Designing a minibinder against a Vibrio adhesin

The target is an adhesin from an unclassified Vibrio, possibly just one domain of it.

Target sequence: MDLLTPILLLASLSAADTPSTVIQCGVQAEHNASLTIKLFKKNMVVETLSADALSEQGTILDLKRTDSRKILGTQVFIANGSATMNNKFKKHTTVRYVIDKDFVEVLSSEFSSDGFMVDADSARFEHCKMTQNPA

Starting binder, the first baseline: MTEEEVFKKLKEIVQSEEGRKKIQKDFNKFLKDEGYEGPMPKIKIVGVKMKNGRPEMKIKYDSPKDRLSPEQAQLILVLFSAYSDQLKEKLKK

In silico complex, binder last:
Amino acid sequence: MDLLTPILLLASLSAADTPSTVIQCGVQAEHNASLTIKLFKKNMVVETLSADALSEQGTILDLKRTDSRKILGTQVFIANGSATMNNKFKKHTTVRYVIDKDFVEVLSSEFSSDGFMVDADSARFEHCKMTQNPA
Amino acid sequence: MTEEEVFKKLKEIVQSEEGRKKIQKDFNKFLKDEGYEGPMPKIKIVGVKMKNGRPEMKIKYDSPKDRLSPEQAQLILVLFSAYSDQLKEKLKK
Repeated sequence: MDLLTPILLLASLSAADTPSTVIQCGVQAEHNASLTIKLFKKNMVVETLSADALSEQGTILDLKRTDSRKILGTQVFIANGSATMNNKFKKHTTVRYVIDKDFVEVLSSEFSSDGFMVDADSARFEHCKMTQNPA
Repeated sequence: MTEEEVFKKLKEIVQSEEGRKKIQKDFNKFLKDEGYEGPMPKIKIVGVKMKNGRPEMKIKYDSPKDRLSPEQAQLILVLFSAYSDQLKEKLKK
């Protein structure tokens, strides 16, 4: 078994290759959650860990490539995909990393079974650090 | 200006129909300026919360008939978040 990182959080086979980018963010103690994002060639894994309980939201974005864009003069990257639902709605998740301000925003929307968007939300994680692995 | 003062100002804007209409208008212009070419969303601003010490507008699309592809919906969320940051910076000045 090959460990992709010493973080131990993703010694999973869903990360069969070494991620090209790892982003690690903490939140203040009042939220009791941290964020880890691993970017691979074609997918992205988003993991949120709660201090009260180990809570994982495994999101695999099935995109050909992780894209980056310039919005309002700042460099961001966007990855889209659907996540496992709580048996109610299909959830789509995008990660926005604003390099100039060292924050990550996880943006989600929920779609009904007939295709309407019924909710949208976001969570911002600050003091993020990005580590890029050579190819 | 503190994040609590921005929260108060943003909440006052969001609570009024005139403020919500202005946000919708300004966001539509922002979408055009950023090159968005899909259907224009009808945004429902459901409130303002403090998240991680920052005020954030909570939105949803008001009409079930505004069917967007998942990609379009996610792009609109990204653009609204960027617009919201811009609006909050204007309120600080």

All structures and binding outcomes here are computed predictions, not measurements.

1. Q: Is the I59F, L77W and D85Y variant worth synthesizing for tighter binding?
A: Probably not; predicted binding looks unchanged, so the baseline stays. In binder helix 3, Trp77 keeps leucine's contact with target Ala120 and adds Leu107, Met117 and Asp121. Tyr85 trades salt bridges to target Arg96 and Arg124 for packing against Phe103, while binder residue 59 remains peripheral. Gains and losses may cancel.

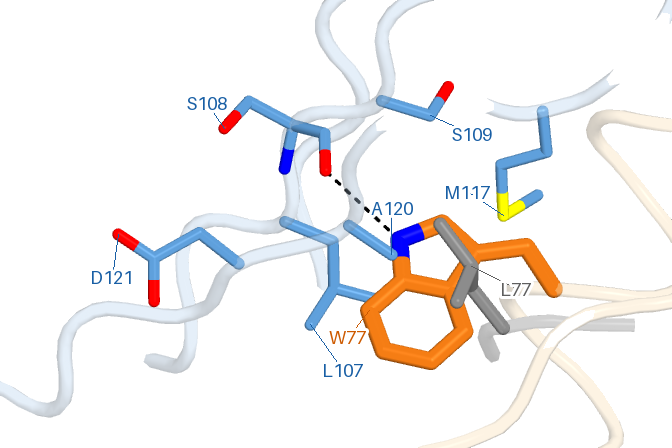
L77W, with the old side chain gray, the new one orange, and target residues including Leu107, Met117 and Ala120 blue. Here and below, any dashes link polar atoms that lie close in one sampled model; the description keeps to bonds found in a majority of the models.

2. Q: If we swap in Y61M and P70T, is the binder expected to hold on any differently?
A: Not really, and the baseline stands. Binder loop residue 61 still rests against target Met117, adding a backbone hydrogen bond. In helix 3, Thr70 meets target His92 as proline does.

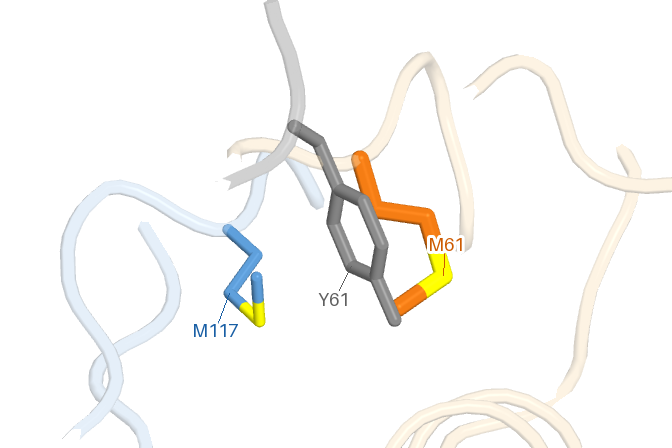
Y61M beside target Met117.

3. Q: Would P64W with V78E tighten or loosen the predicted grip?
A: Loosen it greatly, so neither is kept. The variant cannot be placed reliably, leaving its contacts unknown. Binder loop residue Pro64 has no stable target contact, whereas Val78 in helix 3 lies against target Leu107. Burying a charge there is a plausible cause.

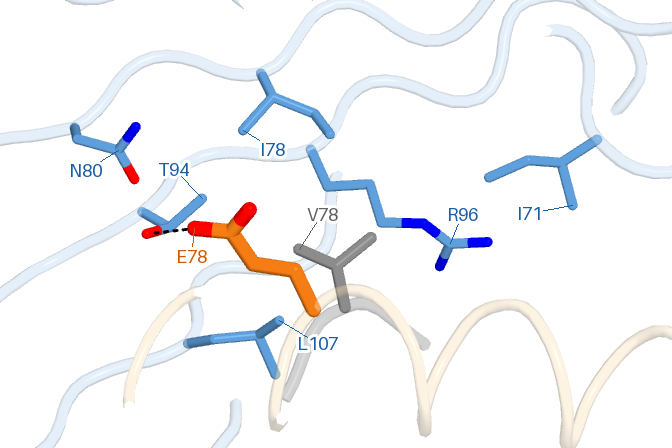
V78E among target residues including Ile71, Ile78 and Leu107.

4. Q: Do P70E and L79F weaken or strengthen predicted binding?
A: They strengthen it, and this becomes the baseline. Where binder Pro70 simply leans on target His92, Glu70 adds a hydrogen bond to it, a salt bridge to Lys90 and packing against Phe111. Further along helix 3, residue 79 moves from target Ile71 to Leu72, which binder Tyr83 and Gln86 now also reach as Phe30 lets go. Binder Glu34 pairs with target Arg69. Both charge pairing and hydrophobic packing may contribute.

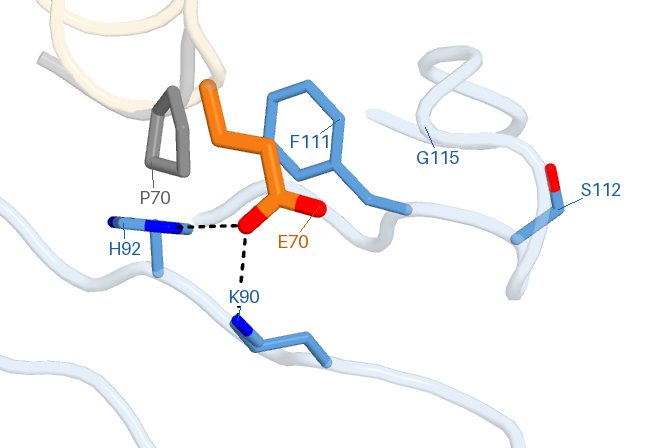
P70E with target Lys90, His92 and Phe111.

5. Q: Might N52D and L75K make this a weaker binder?
A: Not weaker, just about equivalent in the prediction; the baseline stays. Binder loop residue 52 goes from resting on target Glu30 to grazing Glu30 and His31. Helix residue 75, previously without a steady partner, puts a positive charge near target Arg65, apparently at little cost.

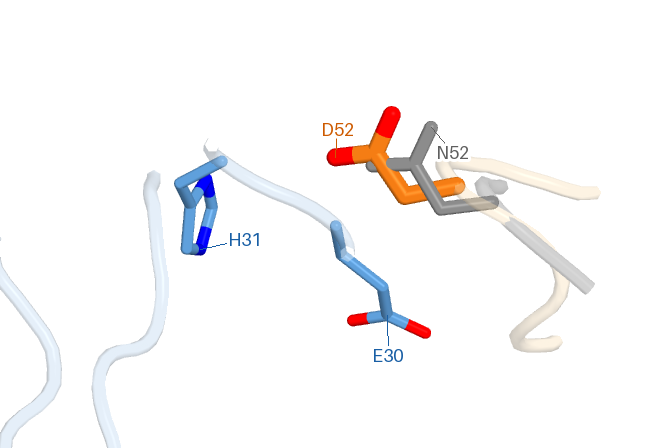
N52D near target Glu30 and His31.

6. Q: Should the combination of K65A, E70K and D85E be avoided?
A: Yes, predicted binding drops sharply, and it is discarded. Binder Lys70 loses the salt bridge to target Lys90 and the hydrogen bond to His92. Loop residue 65 slips from target Phe116 to Gly115, and Glu85 keeps the bridge to target Arg124 but not Arg96. The charge reversal is a likely contributor, though it is not isolated.

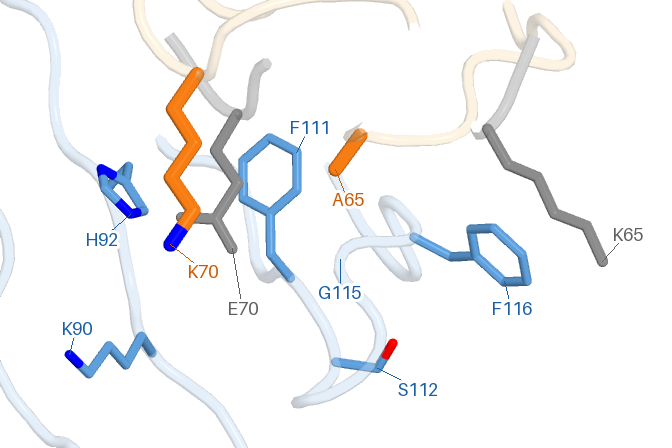
E70K and K65A with target residues including Lys90, His92 and Phe116.

7. Q: Is the E70Y and D85R variant worth making if the goal is tighter binding?
A: No, it is predicted to bind far worse, and the baseline holds. No dependable binding arrangement emerges. Both mutations remove helix 3 acids that pair with target bases, and binder Arg85 might also repel target Arg96 and Arg124.

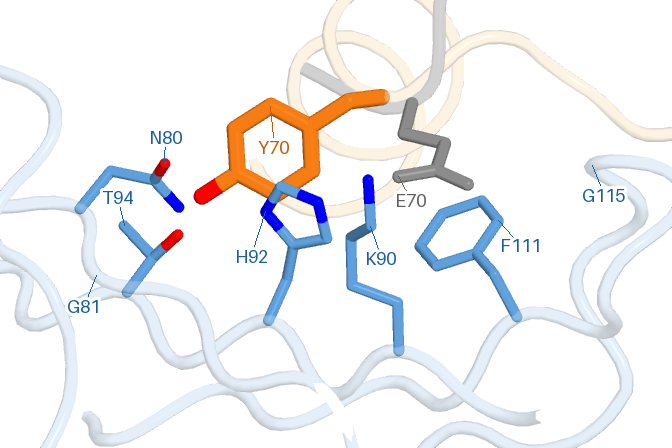
E70Y laid onto the earlier design's pose, near target Lys90, His92 and Phe111.

8. Q: With Y61F, L68Y and A73G swapped in, does the modelled hold change?
A: Yes, it is predicted to hold on better, and all three join the baseline. Two previously unengaged binder loop positions now take part: Phe61 lies across target Met117, Val118, Asp119 and Ala120, and Tyr68 forms a backbone-to-backbone hydrogen bond with target Met117. Helix residue 73 eases off target Phe111, while binder Arg67 meets target Phe116. Removing a hydroxyl and a methyl group may let the loop settle closer.

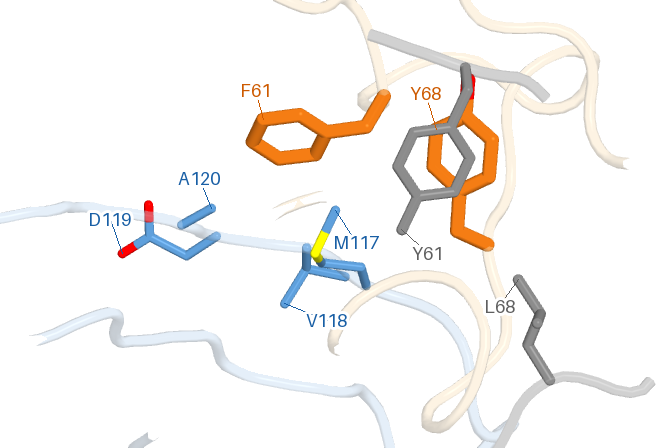
Y61F and L68Y beside target Met117 to Ala120, with the old binder laid onto the new pose.

9. Q: Would F61W and Y68L tighten or loosen the computed grip?
A: Loosen it, so both are dropped. Binder Trp61 retains only target Met117 from phenylalanine's contacts, and Leu68 loses the backbone hydrogen bond. The larger ring may fit poorly, or leucine may change the loop's shape.

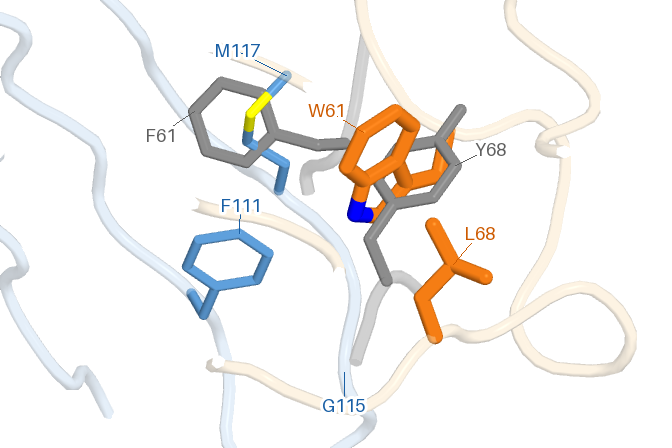
F61W and Y68L near target Phe111, Gly115 and Met117, with the old binder laid onto the new pose.

10. Q: Does V78D with K88V weaken or strengthen modelled binding?
A: It weakens it, and the baseline is retained. Binder Asp78, like valine, only brushes target Ile71, Thr94 and Leu107, and helix residue 88 has no lasting contact either way. Binder Ser81 loses its hydrogen bond to target Glu105. As in trial 3, an acid may be costly in these largely nonpolar surroundings.

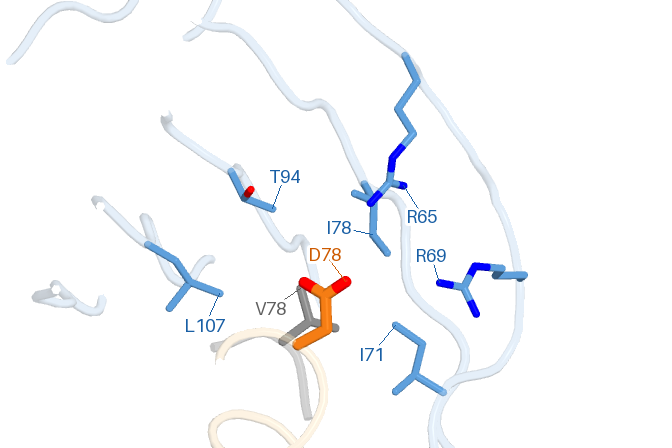
V78D with target residues including Arg69, Ile71 and Leu107.

11. Q: Could you tell me whether E70P and G73A make this a weaker binder?
A: Yes, a much weaker one by prediction, so neither reversion is kept. Binder Pro70 cannot form the salt bridge to target Lys90. Ala73 regains packing against target Phe111, but the binder loop loses its contact with target Val118 and its backbone bond to Met117. This end of helix 3 may help position the loop.

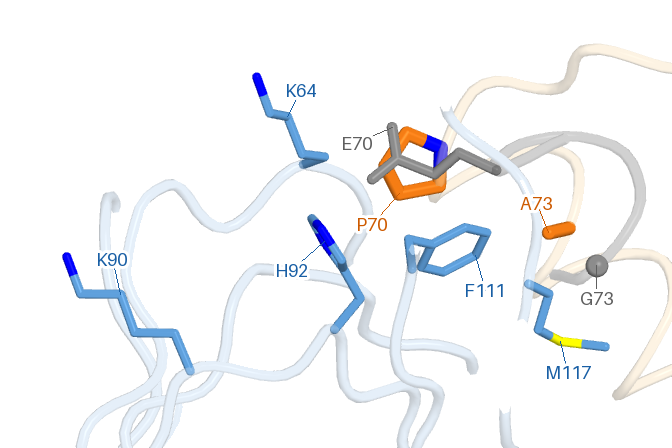
E70P and G73A with target residues including Lys90, His92 and Phe111.

12. Q: Should Y68W with E70W be avoided?
A: Yes, computed binding falls steeply, and the baseline stays. Binder Trp68 loses the backbone bond to target Met117, while Trp70 abandons target Lys90 for Lys64, Asn80 and His92. The binder shifts, and its Phe61 leaves target Asp119 and Ala120. Added bulk seems a poor substitute for the polar bonds.

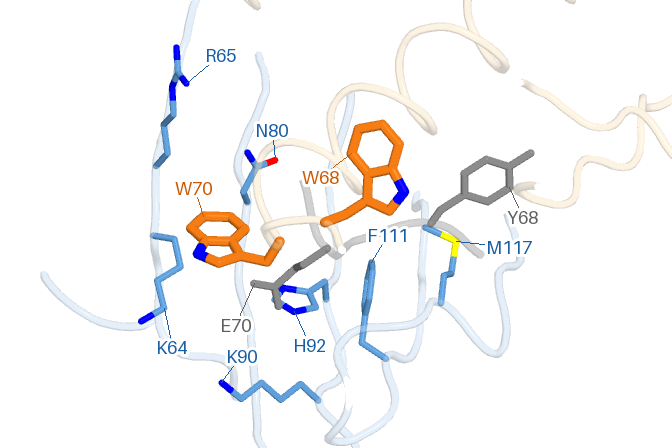
E70W and Y68W with target residues including Lys64, Lys90, His92 and Met117.

13. Q: Is the E34D and E56K variant worth synthesizing to improve binding?
A: Probably not; predicted binding is about the same, so it is not adopted. In binder helix 2, Asp34 keeps the salt bridge to target Arg69 and adds one to Arg65. In strand 2, residue 56 goes from skimming target Ser122 to hydrogen bonding with it, but binder Lys51 loses its own bond there. Extra polar contacts may barely repay the cost of displacing water.

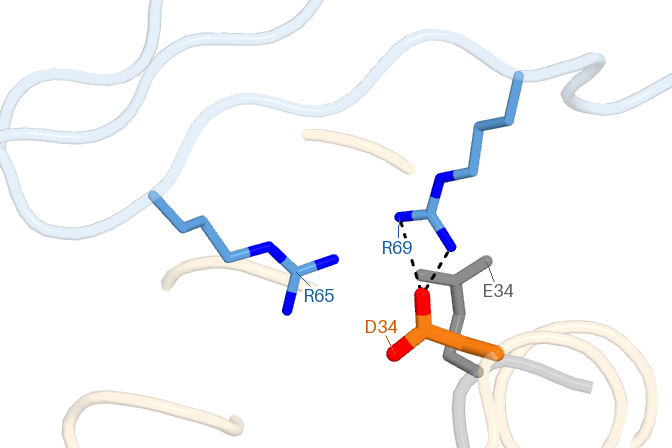
E34D beside target Arg65 and Arg69.

14. Q: If we introduce E34P, F61T and S69G, is the predicted hold any different?
A: Yes, much of it is lost, and the variant is set aside. Binder Pro34 gives up the bridge to target Arg69, Thr61 loses the whole target stretch from Met117 to Ala120, and loop residue 69 stays marginal. The binder also moves. Lost packing, lost charge pairing and proline's strain on helix 2 could all matter.

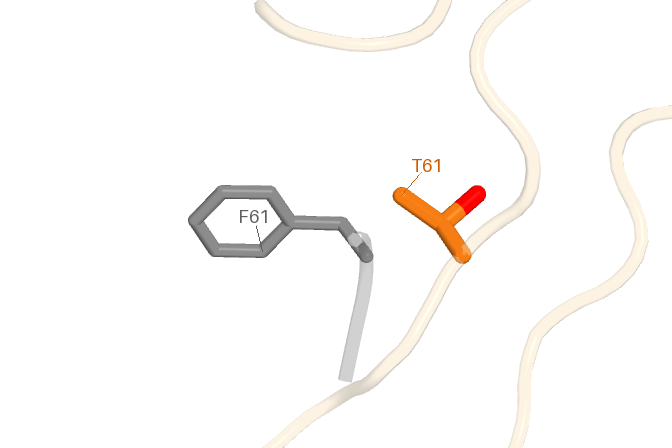
F61T, with the old binder laid onto the new pose and no target residue close enough to draw.

15. Q: Would D62N and S69T tighten or loosen the expected grip?
A: Tighten it, making this the baseline. In the binder loop, Asn62 settles against target Val118, where aspartate has no steady contact. Thr69, like serine, only skims target Phe111 and Gly115, and now Phe116 too. Removing a negative charge near target Asp119 may help, but these small contact changes do not fully explain the gain.

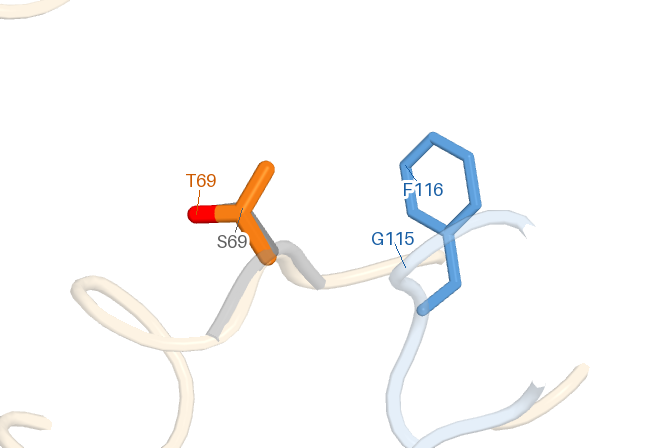
S69T near target Gly115 and Phe116.

16. Q: Do R67E and Q86S weaken or strengthen computed binding?
A: They weaken it severely, and neither carries forward. Binder loop residue 67 comes away from target Phe116. In helix 3, the shorter Ser86 loses glutamine's hydrogen bond to the backbone of target Leu72. The binder shifts, breaking its Glu34 bridge to target Arg69 and its Asn62 contact with target Val118. The original pair may steady separate edges of the interface.

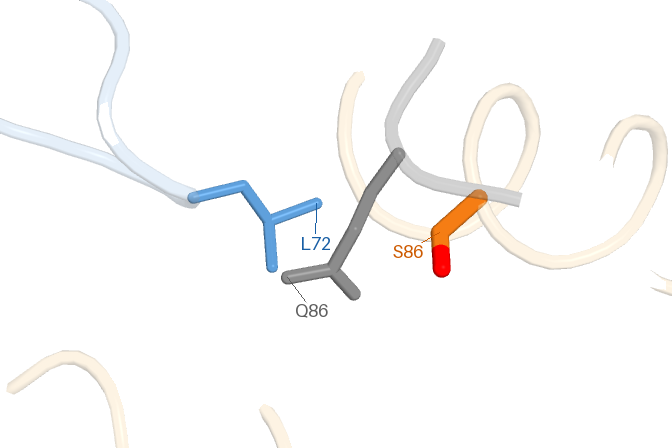
Q86S beside target Leu72.

17. Q: Might E70W and S81N make the binder weaker?
A: Yes, far weaker in the prediction, so the baseline remains. Binder Trp70 lies against target His92 and Phe111 but forfeits the Lys90 salt bridge. In helix 3, Asn81 exchanges hydrogen bonds to target Arg96 and Glu105 for one to Ser122. Either loss could be responsible.

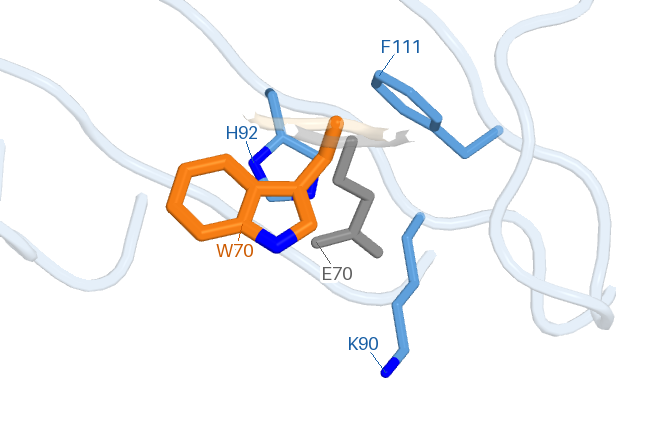
E70W with target Lys90, His92 and Phe111.

The best design comes from trial 15 and is predicted to bind far better than the start. It carries Y61F, D62N, L68Y, S69T, P70E, A73G and L79F.

Final sequence: MTEEEVFKKLKEIVQSEEGRKKIQKDFNKFLKDEGYEGPMPKIKIVGVKMKNGRPEMKIKFNSPKDRYTEEQGQLILVFFSAYSDQLKEKLKK

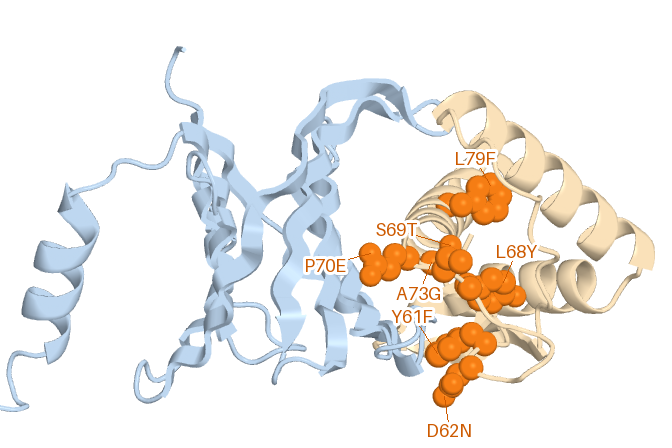
The final complex, with the target pale blue, the binder pale orange and side chains that differ from the start as orange spheres.

What does this target want from a binder? Every trial combines mutations, so preferences at single positions are inferences. Along binder helix 3, the predictions favor Glu70 opposite target Lys90, with a small Gly73 nearby. They favor nonpolar residues at binder positions 77 to 79, covering target Leu107, Ala120, Ile71 and Leu72. The best model also keeps hydrogen bonds from binder Ser81 and Gln86, and pairs Asp85 with target Arg96 and Arg124, although tyrosine at 85 is tolerated in one combination.

In the binder loop, the predictions favor Phe61, neutral Asn62, Arg67 and Tyr68, which line the target from Phe116 to Ala120. They disfavor the combinations that replace Glu70, put an acid at 78, put tryptophan or threonine at 61, or remove Arg67 and Gln86. Extra contacts alone do not reliably improve predicted binding.